# A Mixed-Charge Edge: An Antibody Fv on a Glutathione S-Transferase Domain

The target is the N-terminal domain of a glutathione S-transferase from *Halogranum*, a family best known for attaching glutathione to other molecules. The binder is an antibody Fv, with a heavy (VH) and a light (VL) variable domain. Every structure and every outcome described here is computed; nothing has been measured in an assay.

Target: MSDDEPTITLYRLQACPYCERVVRKLQECDVDYRSRFVEPMHSDRNVVKRISGKRSVPAIEDHSTGVTMSESANIVDYLEKTYGGAA

Starting Fv: VH: QVQLVQSGGGVVQPRRSLRLSCAASGFTFSDAAMHWVRQAPGKGLEWVAVIMDSGIIKYYADSVKGRFTVSRDNSKNTLYLQMNSLRAEDTSVYYCARLKYTEDEDGRVLRMFDTWGQGTLVTVSS VL: QPVLTQPPSASGSPGQRVTISCSGSSSNIGSNGVNWYQQLPGTAPKLLIYSNNRRASGVPDRFSGSKSGTSASLAISGLQSEDEAVYYCAARPSIRRSVWVFGGGTKLTVL

Folding the sequences together gives this model.
């Protein structure tokens, strides 16, 4: 009990290279996050669809900014612009 | 076998500089956030600095900000602490430590200093 | 003043149970997990407990941790002479940066 609330929820699958790219960027930018592992079947990912408009992963919900998005390249760029140090 | 081996300590006069090194092996250094923690003689642990994976994002304790610089060379698996304008109160054993990330069953990221170097004594005396 | 407060010392006889407290605030212990580190004489700190109550690899189950509100506790049952050490609690502040605060340490003496 009493764990810190995360800044970002990352919707992901295990062994997903695009998801791992986002995980590394989150750690590099020192962003607190929680992983939510979604259903393997694309059609079963209603939570992701509601959050990002697509059932694909990775997808994020940034609780501090209200931003939601999918596509690993978009997410990496967003994290760099929002949480990157000198930039 | 995860290991951090430190070097570079010694006795120096106030207002001089010293650079500490921490050589890593047994893990992917470029994936790890690295920290410095110090301990004055007979005193407790005091967090000093962190440098994130790529070396871009860094944070410092207020007590050393502006005087100490943490850096890393990922090609050499080595962490550094450049200590400038040294003061008597900087006298301490300096430890490097790896911050490990792991996930629990609910997807929460857990963080801990799971590996520490052996410590390097820095004595600042006139 | 230390952000996390520990008693400076504790003691017990072999076989007894000892607890070491760590008091913080809503911004650190109240919001984040607490880690415990053991420092044997003349050595570097070693991870004992993380995320309040999880034992690090190789740590005997006679070491346990707990957290309630803004306070945490390390318990050592079946106290042994090799448990004589300084014990530190640690937590992140509630700000979202990789900074840490340590308690002042509790020196445990085995009588």
């Amino acid at each position: 009990m009493s764990d810190d609330e995360p800044t970002i929820t990352l919707y992901r699958l295990q062994a997903c290279p695009y998801c791992e790219r986002v995980v590394r960027k989150l750690q590099e930018c020192d962003v607190d996050y929680r992983s939510r592992f979604v259903e393997p079947m694309h059609s079963d990912r209603n939570v992701v669809k509601r959050i990002s408009g697509k059932r694909s992963v990775p997808a994020i919900e940034d609780h501090s900014t209200g931003v939601t998005m999918s596509e690993s390249a978009n997410i990496v760029d967003y994290l760099e612009k929002t949480y990157g140090g000198a930039a | 076998q995860v290991q951090l081996v430190q070097s570079g300590g010694g006795v120096v006069q106030p207002r001089r500089s010293l650079r500490l090194s921490c050589a890593a092996s047994g893990f992917t250094f470029s994936d790890a956030a690295m920290h410095w923690v110090r301990q004055a003689p007979g005193k407790g642990l005091e967090w000093v600095a962190v440098i994130m994976d790529s070396g871009i994002i860094k944070y410092y304790a207020d007590s050393v900000k502006g005087r100490f610089t943490v850096s890393r060379d990922n090609s050499k698996n080595t962490l550094y602490l450049q200590m400038n304008s040294l003061r008597a109160e900087d006298t301490s054993v300096y430890y490097c430590a790896r911050l490990k990330y792991t996930e629990d069953e609910d997807g929460r990221v857990l963080r801990m200093f799971d590996t520490w170097g052996q410590g390097t004594l820095v004595t600042v005396s006139s | 003043q230390p952000v996390l407060t520990q008693p400076p010392s504790a003691s017990g006889s072999p076989g007894q149970r000892v607890t070491i407290s760590c008091s913080g605030s809503s911004s650190n212990i109240g919001s984040n997990g607490v880690n415990w580190y053991q420092q044997l004489p003349g050595t570097a700190p070693k991870l004992l407990i993380y995320s309040n109550n999880r034992r690090a690899s190789g740590v005997p189950d006679r070491f346990s941790g707990s957290k309630s509100g803004t306070s945490a506790s390390l318990a050592i049952s079946g106290l042994q002479s090799e448990d004589e050490a300084v014990y530190y609690c640690a937590a992140r502040p509630s700000i979202r940066r990789s900074v840490w605060v340590f308690g002042g340490g509790t020196k445990l003496t085995v009588l």

Residues are numbered sequentially along each chain shown. The site poses a problem of mixed charge. Acidic residues (Asp3, Glu28, Asp30, Asp32) lie close to basic ones (Arg24, Arg34), beside a strand running from Tyr33 to Phe37 and a small, flexible-looking chain end, Gly84 to Ala87. A binder must match each charge without setting like against like, and must also use the strand's backbone. In the starting model, VH Asp31 pairs with the target's Arg24, VH Arg108 with Asp3 and VH Arg111 with Asp32, while VH Gly107 hydrogen-bonds backbone to backbone with Ser35.

## The strand and the acidic loops

The first mutant combines VH Gly107 to Ser with VL Gly30 to Arg, and is predicted to impair binding. Gly107 starts with its backbone bonded to the target's Ser35, and VL Gly30 merely grazes Ser2. The mutant yields no reliable pose, so the contacts do not show which change is at fault. The starting design remains the incumbent.

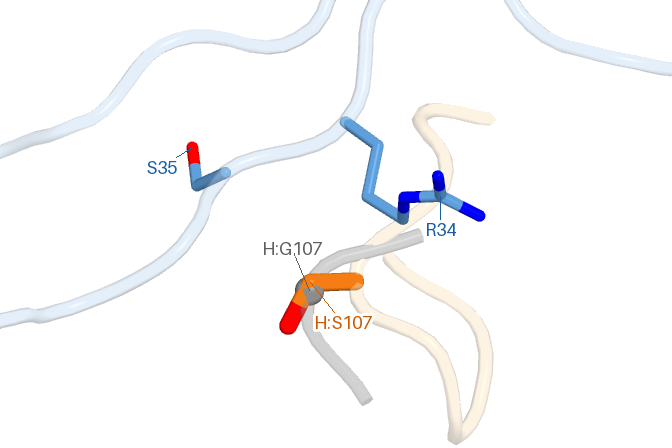
VH Gly107 to Ser in close-up, with the old residue in gray, the new side chain in orange and the target's Arg34 and Ser35 in blue. These views use one predicted model apiece and draw its polar contacts as dashes; only those that persist from model to model count as bonds in the text.

VH Tyr59 to Trp and VH Arg108 to Phe come next; predicted affinity decreases. Tyr59 has no steady partner on the target, whereas Arg108 forms a salt bridge with Asp3 and lies against Arg34, a like charge. Phenylalanine cannot replace the salt bridge, which may be part of the loss. No trustworthy pose emerges, and the incumbent stands.

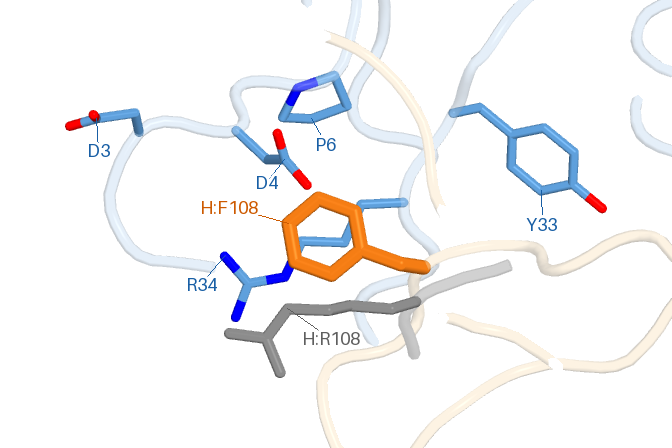
VH Arg108 to Phe, shown with the target's Asp3, Asp4, Pro6, Tyr33 and Arg34.

In VL, Ser31 to Thr is paired with Arg92 to Val, and the pair is predicted to be deleterious. Both residues sit at the margin: Ser31 near the target's Ser2, Asp3 and Asp4, Arg92 near Asp32. Valine removes a positive charge from an acidic neighborhood, a plausible but unproven cause. The incumbent is kept.

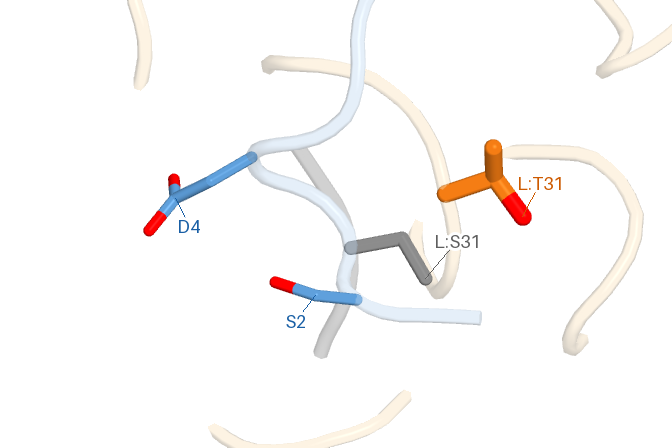
VL Ser31 to Thr, shown with the target's Ser2 and Asp4.

The next mutant carries VH Arg111 to Phe and VL Arg96 to Tyr. It is predicted to impair binding. Arg111 holds a salt bridge with the target's Asp32, while Arg96 has no lasting contact. Losing the charge opposite Asp32 probably matters, though the two changes are not separated. The incumbent is unchanged.

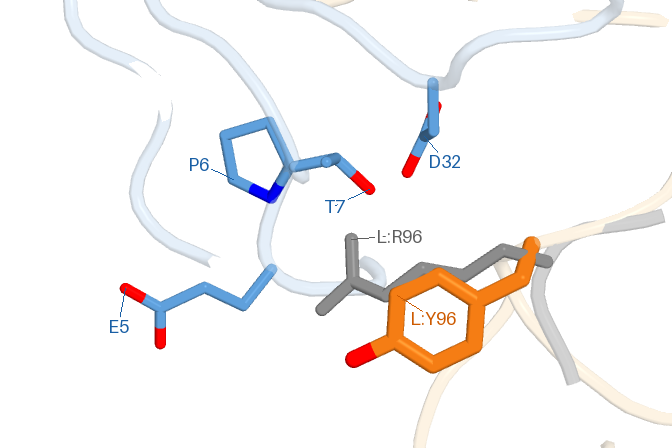
VL Arg96 to Tyr, laid onto the earlier design's pose, with the target's Glu5, Pro6, Thr7 and Asp32.

VH Arg111 to Gly with VL Ser98 to Pro is also predicted to be deleterious. Glycine has no side chain with which to pair with Asp32. VL Ser98 meets the target's Asp30 through both its backbone and its side chain, and proline lacks the hydroxyl. Either loss could contribute; the model offers no dependable pose to decide between them, and the incumbent holds.

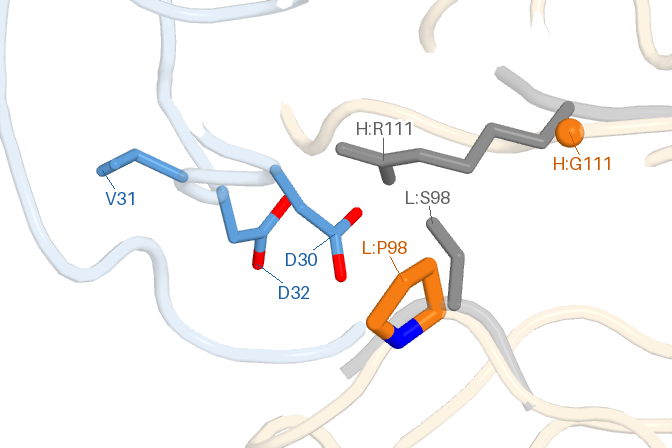
VL Ser98 to Pro and VH Arg111 to Gly, laid onto the earlier design's pose, with the target's Asp30, Val31 and Asp32.

With VH Gly107 to His and VH Val109 to Thr, predicted binding is essentially neutral. His107 keeps the backbone pairing with Ser35 and adds contact with Ser35 and Phe37; Thr109, like valine, rests against Tyr33. VH Tyr59 and VL Arg97 gain hydrogen bonds to the backbones of Gly85 and Tyr83, but VH Glu103 loses its bond to Ser35. These gains and losses may offset one another. The mutant is not carried forward.

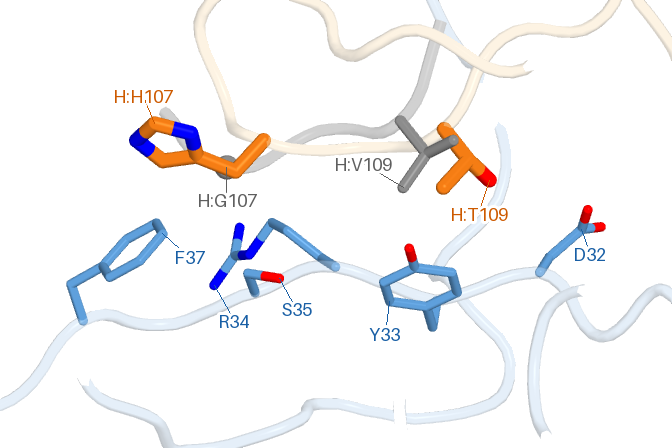
VH Gly107 to His and Val109 to Thr, with the target's Asp32, Tyr33, Arg34, Ser35 and Phe37.

VH Arg108 to Gly joins VL Arg97 to Tyr, and predicted affinity decreases. Glycine abandons the salt bridge with the target's Asp3, while Arg97 begins with only marginal contact with Cys29 and Asp30. As both changes remove positive charge near acidic residues, poorer charge matching is a reasonable inference. The incumbent remains in place.

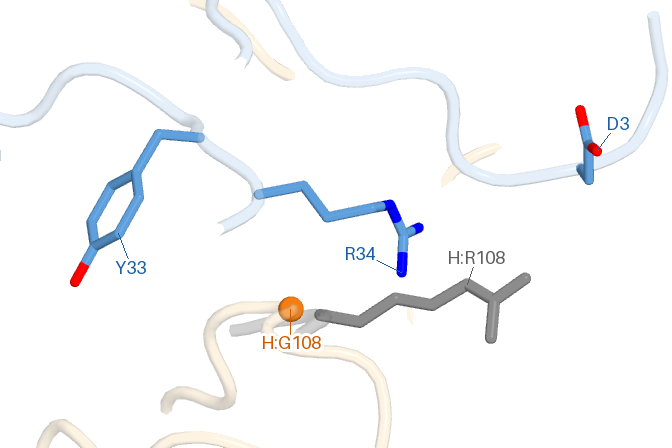
VH Arg108 to Gly, with the target's Asp3, Tyr33 and Arg34.

## The helix face and its flanks

Attention turns to VH Asp53 to Glu, made with VH Tyr59 to Met; the mutant is predicted to impair binding. Asp53 lies against the target's Glu28, an unfavorable pairing of like charges. Glutamate retains the negative charge, so it offers no evident relief. Tyr59 has no steady contact to lose, and the incumbent stays.

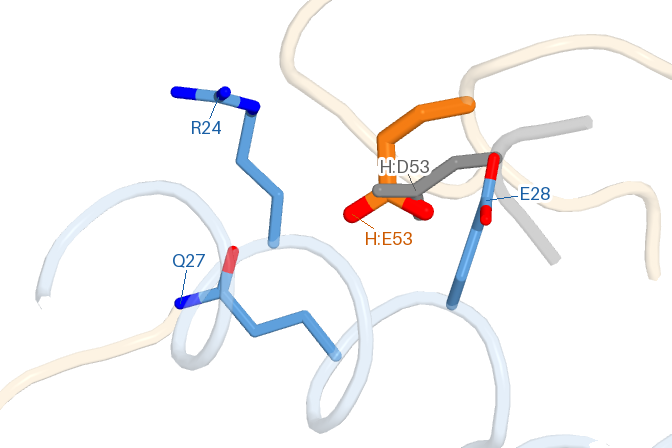
VH Asp53 to Glu, with the target's Arg24, Gln27 and Glu28.

VH Asp53 to Glu is then combined with VH Val109 to Leu, and this too is predicted to be deleterious. The acid near Glu28 persists, while leucine puts a bulkier side chain where valine touches Tyr33. The pose is too uncertain to apportion the loss. The incumbent is retained.

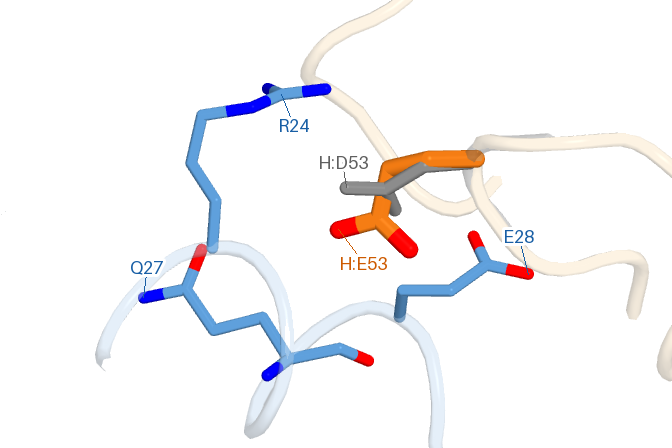
VH Asp53 to Glu, laid onto the earlier design's pose, with the target's Arg24, Gln27 and Glu28.

Paired with VL Ser98 to His, VH Asp53 to Glu again lowers predicted affinity. Beyond the unresolved repulsion at Glu28, histidine replaces the small serine that bonds to Asp30. Neither effect is isolated, and the incumbent does not change.

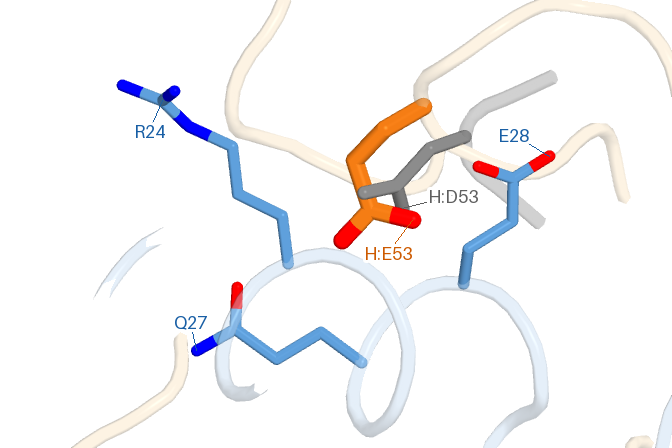
VH Asp53 to Glu, with the target's Arg24, Gln27 and Glu28.

The mutant with VH Met52 to Thr and VL Ser31 to Arg is predicted to impair binding. Met52 spans the target's Glu28 and Asp30; threonine is shorter and probably covers them less well. Arginine near Asp3 and Asp4 looks reasonable on charge alone, yet does not rescue the pair. The incumbent survives.

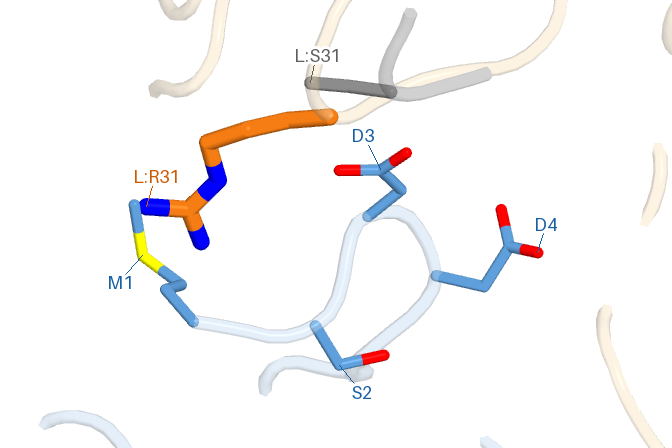
VL Ser31 to Arg, with the target's Met1, Ser2, Asp3 and Asp4.

VH Tyr59 to His and VH Arg111 to Leu are predicted to be deleterious together. Tyr59 still lacks a steady partner in the incumbent, but Arg111 has its salt bridge with Asp32, which uncharged leucine cannot form. That is the likelier source of the loss, not a demonstrated one. Neither change is kept.

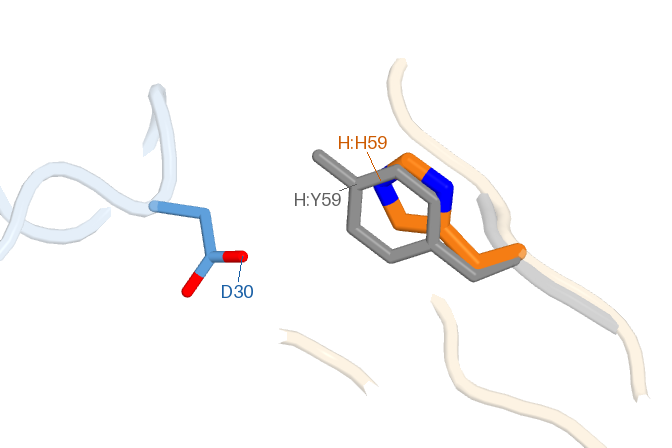
VH Tyr59 to His, laid onto the earlier design's pose, with the target's Asp30.

With VH Arg111 to Asn and VL Ser98 to Arg, predicted affinity decreases. Asparagine is polar but uncharged, so it cannot replace the salt bridge with Asp32. Arginine at 98 could in principle attract Asp30, yet the pair gives no convincing pose. The incumbent continues.

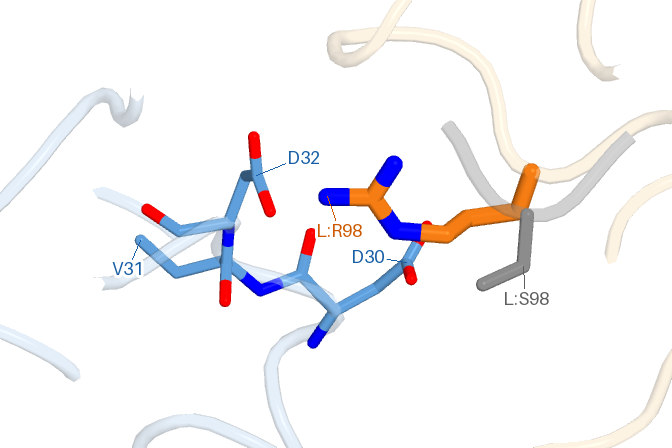
VL Ser98 to Arg, laid onto the earlier design's pose, with the target's Asp30, Val31 and Asp32.

VH Met52 to Lys appears alongside VH Glu103 to Leu, and the mutant is predicted to impair binding. Lysine's charge should suit Glu28 and Asp30, while leucine cannot keep Glu103's hydrogen bond to Ser35. The contacts do not settle which change is responsible, and the incumbent stands.

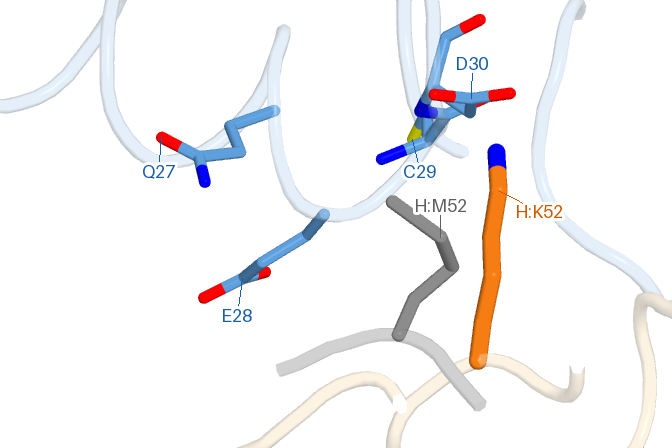
VH Met52 to Lys, with the target's Gln27, Glu28, Cys29 and Asp30.

VH Met52 to Lys now accompanies VH Ile57 to Thr, and binding is predicted to improve by a large margin. Lys52 forms a salt bridge with Asp30 and its side chain bonds to the backbones of Gln27 and Glu28. Thr57 gives up contact with Gly85 for a hydrogen bond to Glu28. The pose shifts: VH Tyr59 engages Ala86 and VH Arg108 the backbone of Asp3, while Arg111 loses its salt bridge and VL Ser98 its backbone bond. Better charge and polarity matching likely helps, but the changes share the credit. Both are carried forward in the new incumbent.

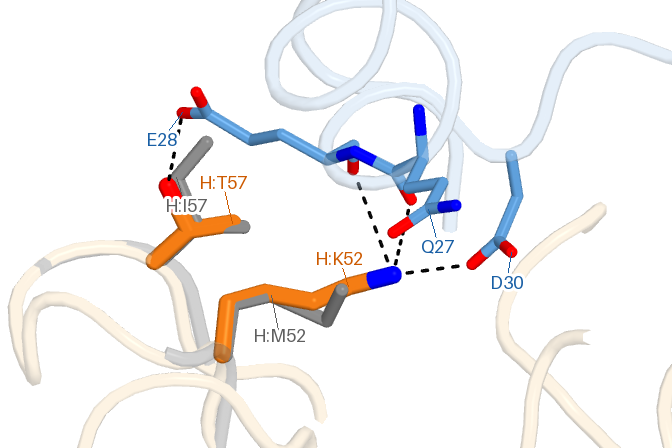
VH Met52 to Lys and Ile57 to Thr, with the old binder laid onto the new pose and the target's Gln27, Glu28 and Asp30.

## The helix, the strand and the chain end

On this new background, VH Tyr101 to Arg is tried with VL Ser98 to Phe; predicted affinity decreases sharply. Tyr101 rests on the target's Gln27, bonds to its backbone and also reaches Asp30, while Ser98 bonds to Asp30 as well. Arginine lacks the aromatic ring and phenylalanine the hydroxyl, so lost contacts probably explain part of the damage. The incumbent keeps its place.

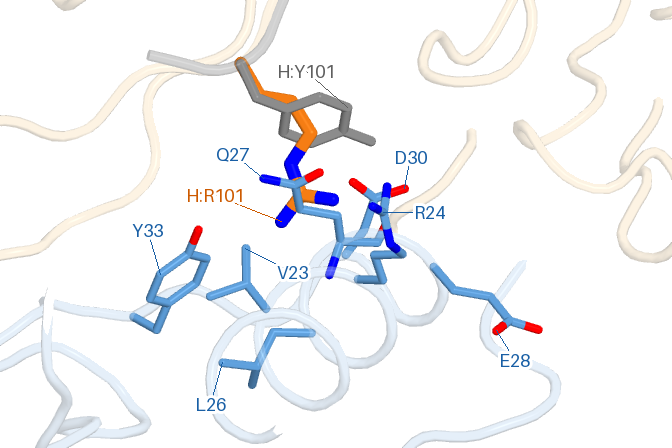
VH Tyr101 to Arg, laid onto the earlier design's pose, with the target's Val23, Arg24, Leu26, Gln27, Glu28, Asp30 and Tyr33.

VH Asp53 to Tyr and VH Gly107 to Asn are predicted to be strongly beneficial. Asp53, by now only skimming Arg24, gives way to a tyrosine that covers Arg24 and Gln27 and hydrogen-bonds to Gln27. Asn107 preserves the backbone pairing with Ser35 and adds contact with Ser35 and Phe37. Lys52 loses its bond to Glu28's backbone, and VL Arg92 one to Asp30's. The broader contact probably outweighs these losses, though neither change is isolated. Both join the incumbent.

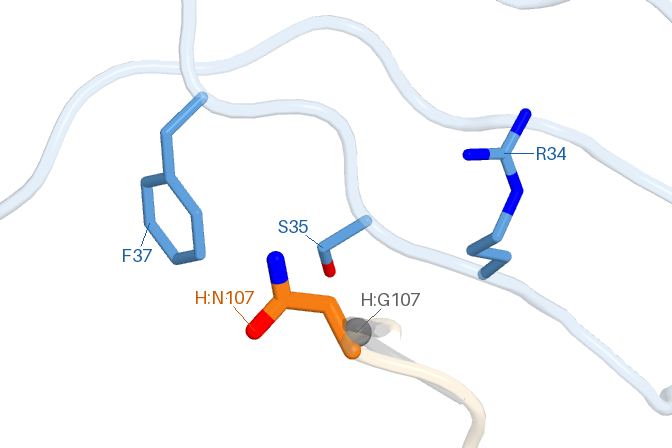
VH Gly107 to Asn, with the target's Arg34, Ser35 and Phe37.

VH Thr57 to Pro with VL Ile95 to Val is predicted to be neutral. Thr57 now makes only slight contact with Glu28, and proline does the same; Ile95 brushes Ala86, and valine loses even that. With so little contact at stake, a flat result is unsurprising. The incumbent is not replaced.

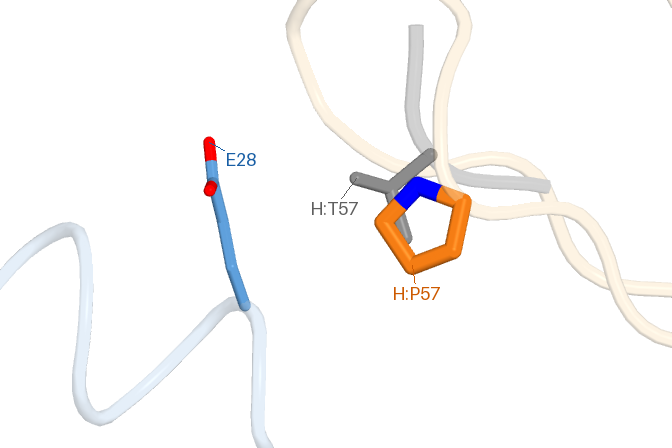
VH Thr57 to Pro, with the target's Glu28.

The best design overall is therefore the incumbent with four VH changes: Met52 to Lys, Ile57 to Thr, Asp53 to Tyr and Gly107 to Asn. VL is unchanged. Its predicted binding is far better than that of the starting Fv, and its modelled interface is confident.

Final Fv: VH: QVQLVQSGGGVVQPRRSLRLSCAASGFTFSDAAMHWVRQAPGKGLEWVAVIKYSGITKYYADSVKGRFTVSRDNSKNTLYLQMNSLRAEDTSVYYCARLKYTEDEDNRVLRMFDTWGQGTLVTVSS VL: QPVLTQPPSASGSPGQRVTISCSGSSSNIGSNGVNWYQQLPGTAPKLLIYSNNRRASGVPDRFSGSKSGTSASLAISGLQSEDEAVYYCAARPSIRRSVWVFGGGTKLTVL

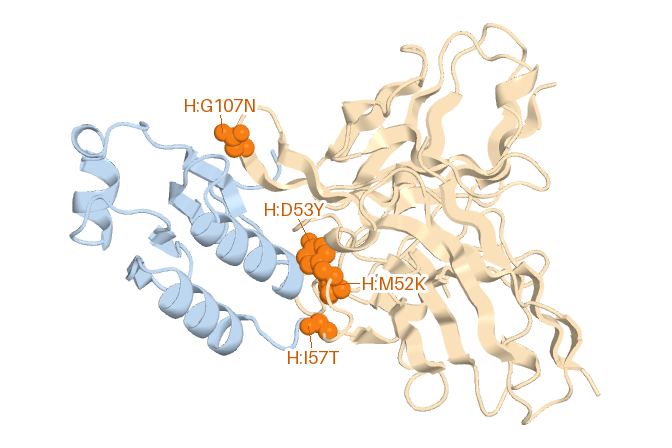
The whole final complex, with the target in pale blue, the binder in pale orange and the side chains that differ from the start as orange spheres.

## What this target wants from a binder

The predictions favor a positive, reaching side chain at VH 52, where Lys52 pairs with the target's Asp30. The same lysine fares poorly beside Glu103 to Leu, so its benefit depends on its company or context. At VH 53, they favor an aromatic, hydrogen-bonding tyrosine over Arg24 and Gln27; glutamate fails in every pairing tried, consistent with the nearby Glu28. VH Tyr101 is best left as the ring that also bonds to Gln27 and Asp30.

Along the strand, VH 107 should preserve the backbone pairing with Ser35. Asparagine appears in a much improved pair and histidine in a neutral one, both touching Phe37; serine appears in a losing pair, so polarity alone is not enough. Arginines suit VH 108 and 111, which in the final model pair with Asp32 and Asp30. Every uncharged replacement tried there accompanies a loss, though always with a second change.

In VL, a small hydroxyl side chain at Ser98 suits Asp30, and proline, histidine, arginine and phenylalanine all appear in losing pairs. Arg97 is worth keeping for its final contacts with Asp30 and the chain end. VH 57 seems more forgiving once the other contacts are in place. The predictions advise against adding acid beside Glu28, stripping positive charge from the acidic loops, or trading a well-placed polar group for mere bulk.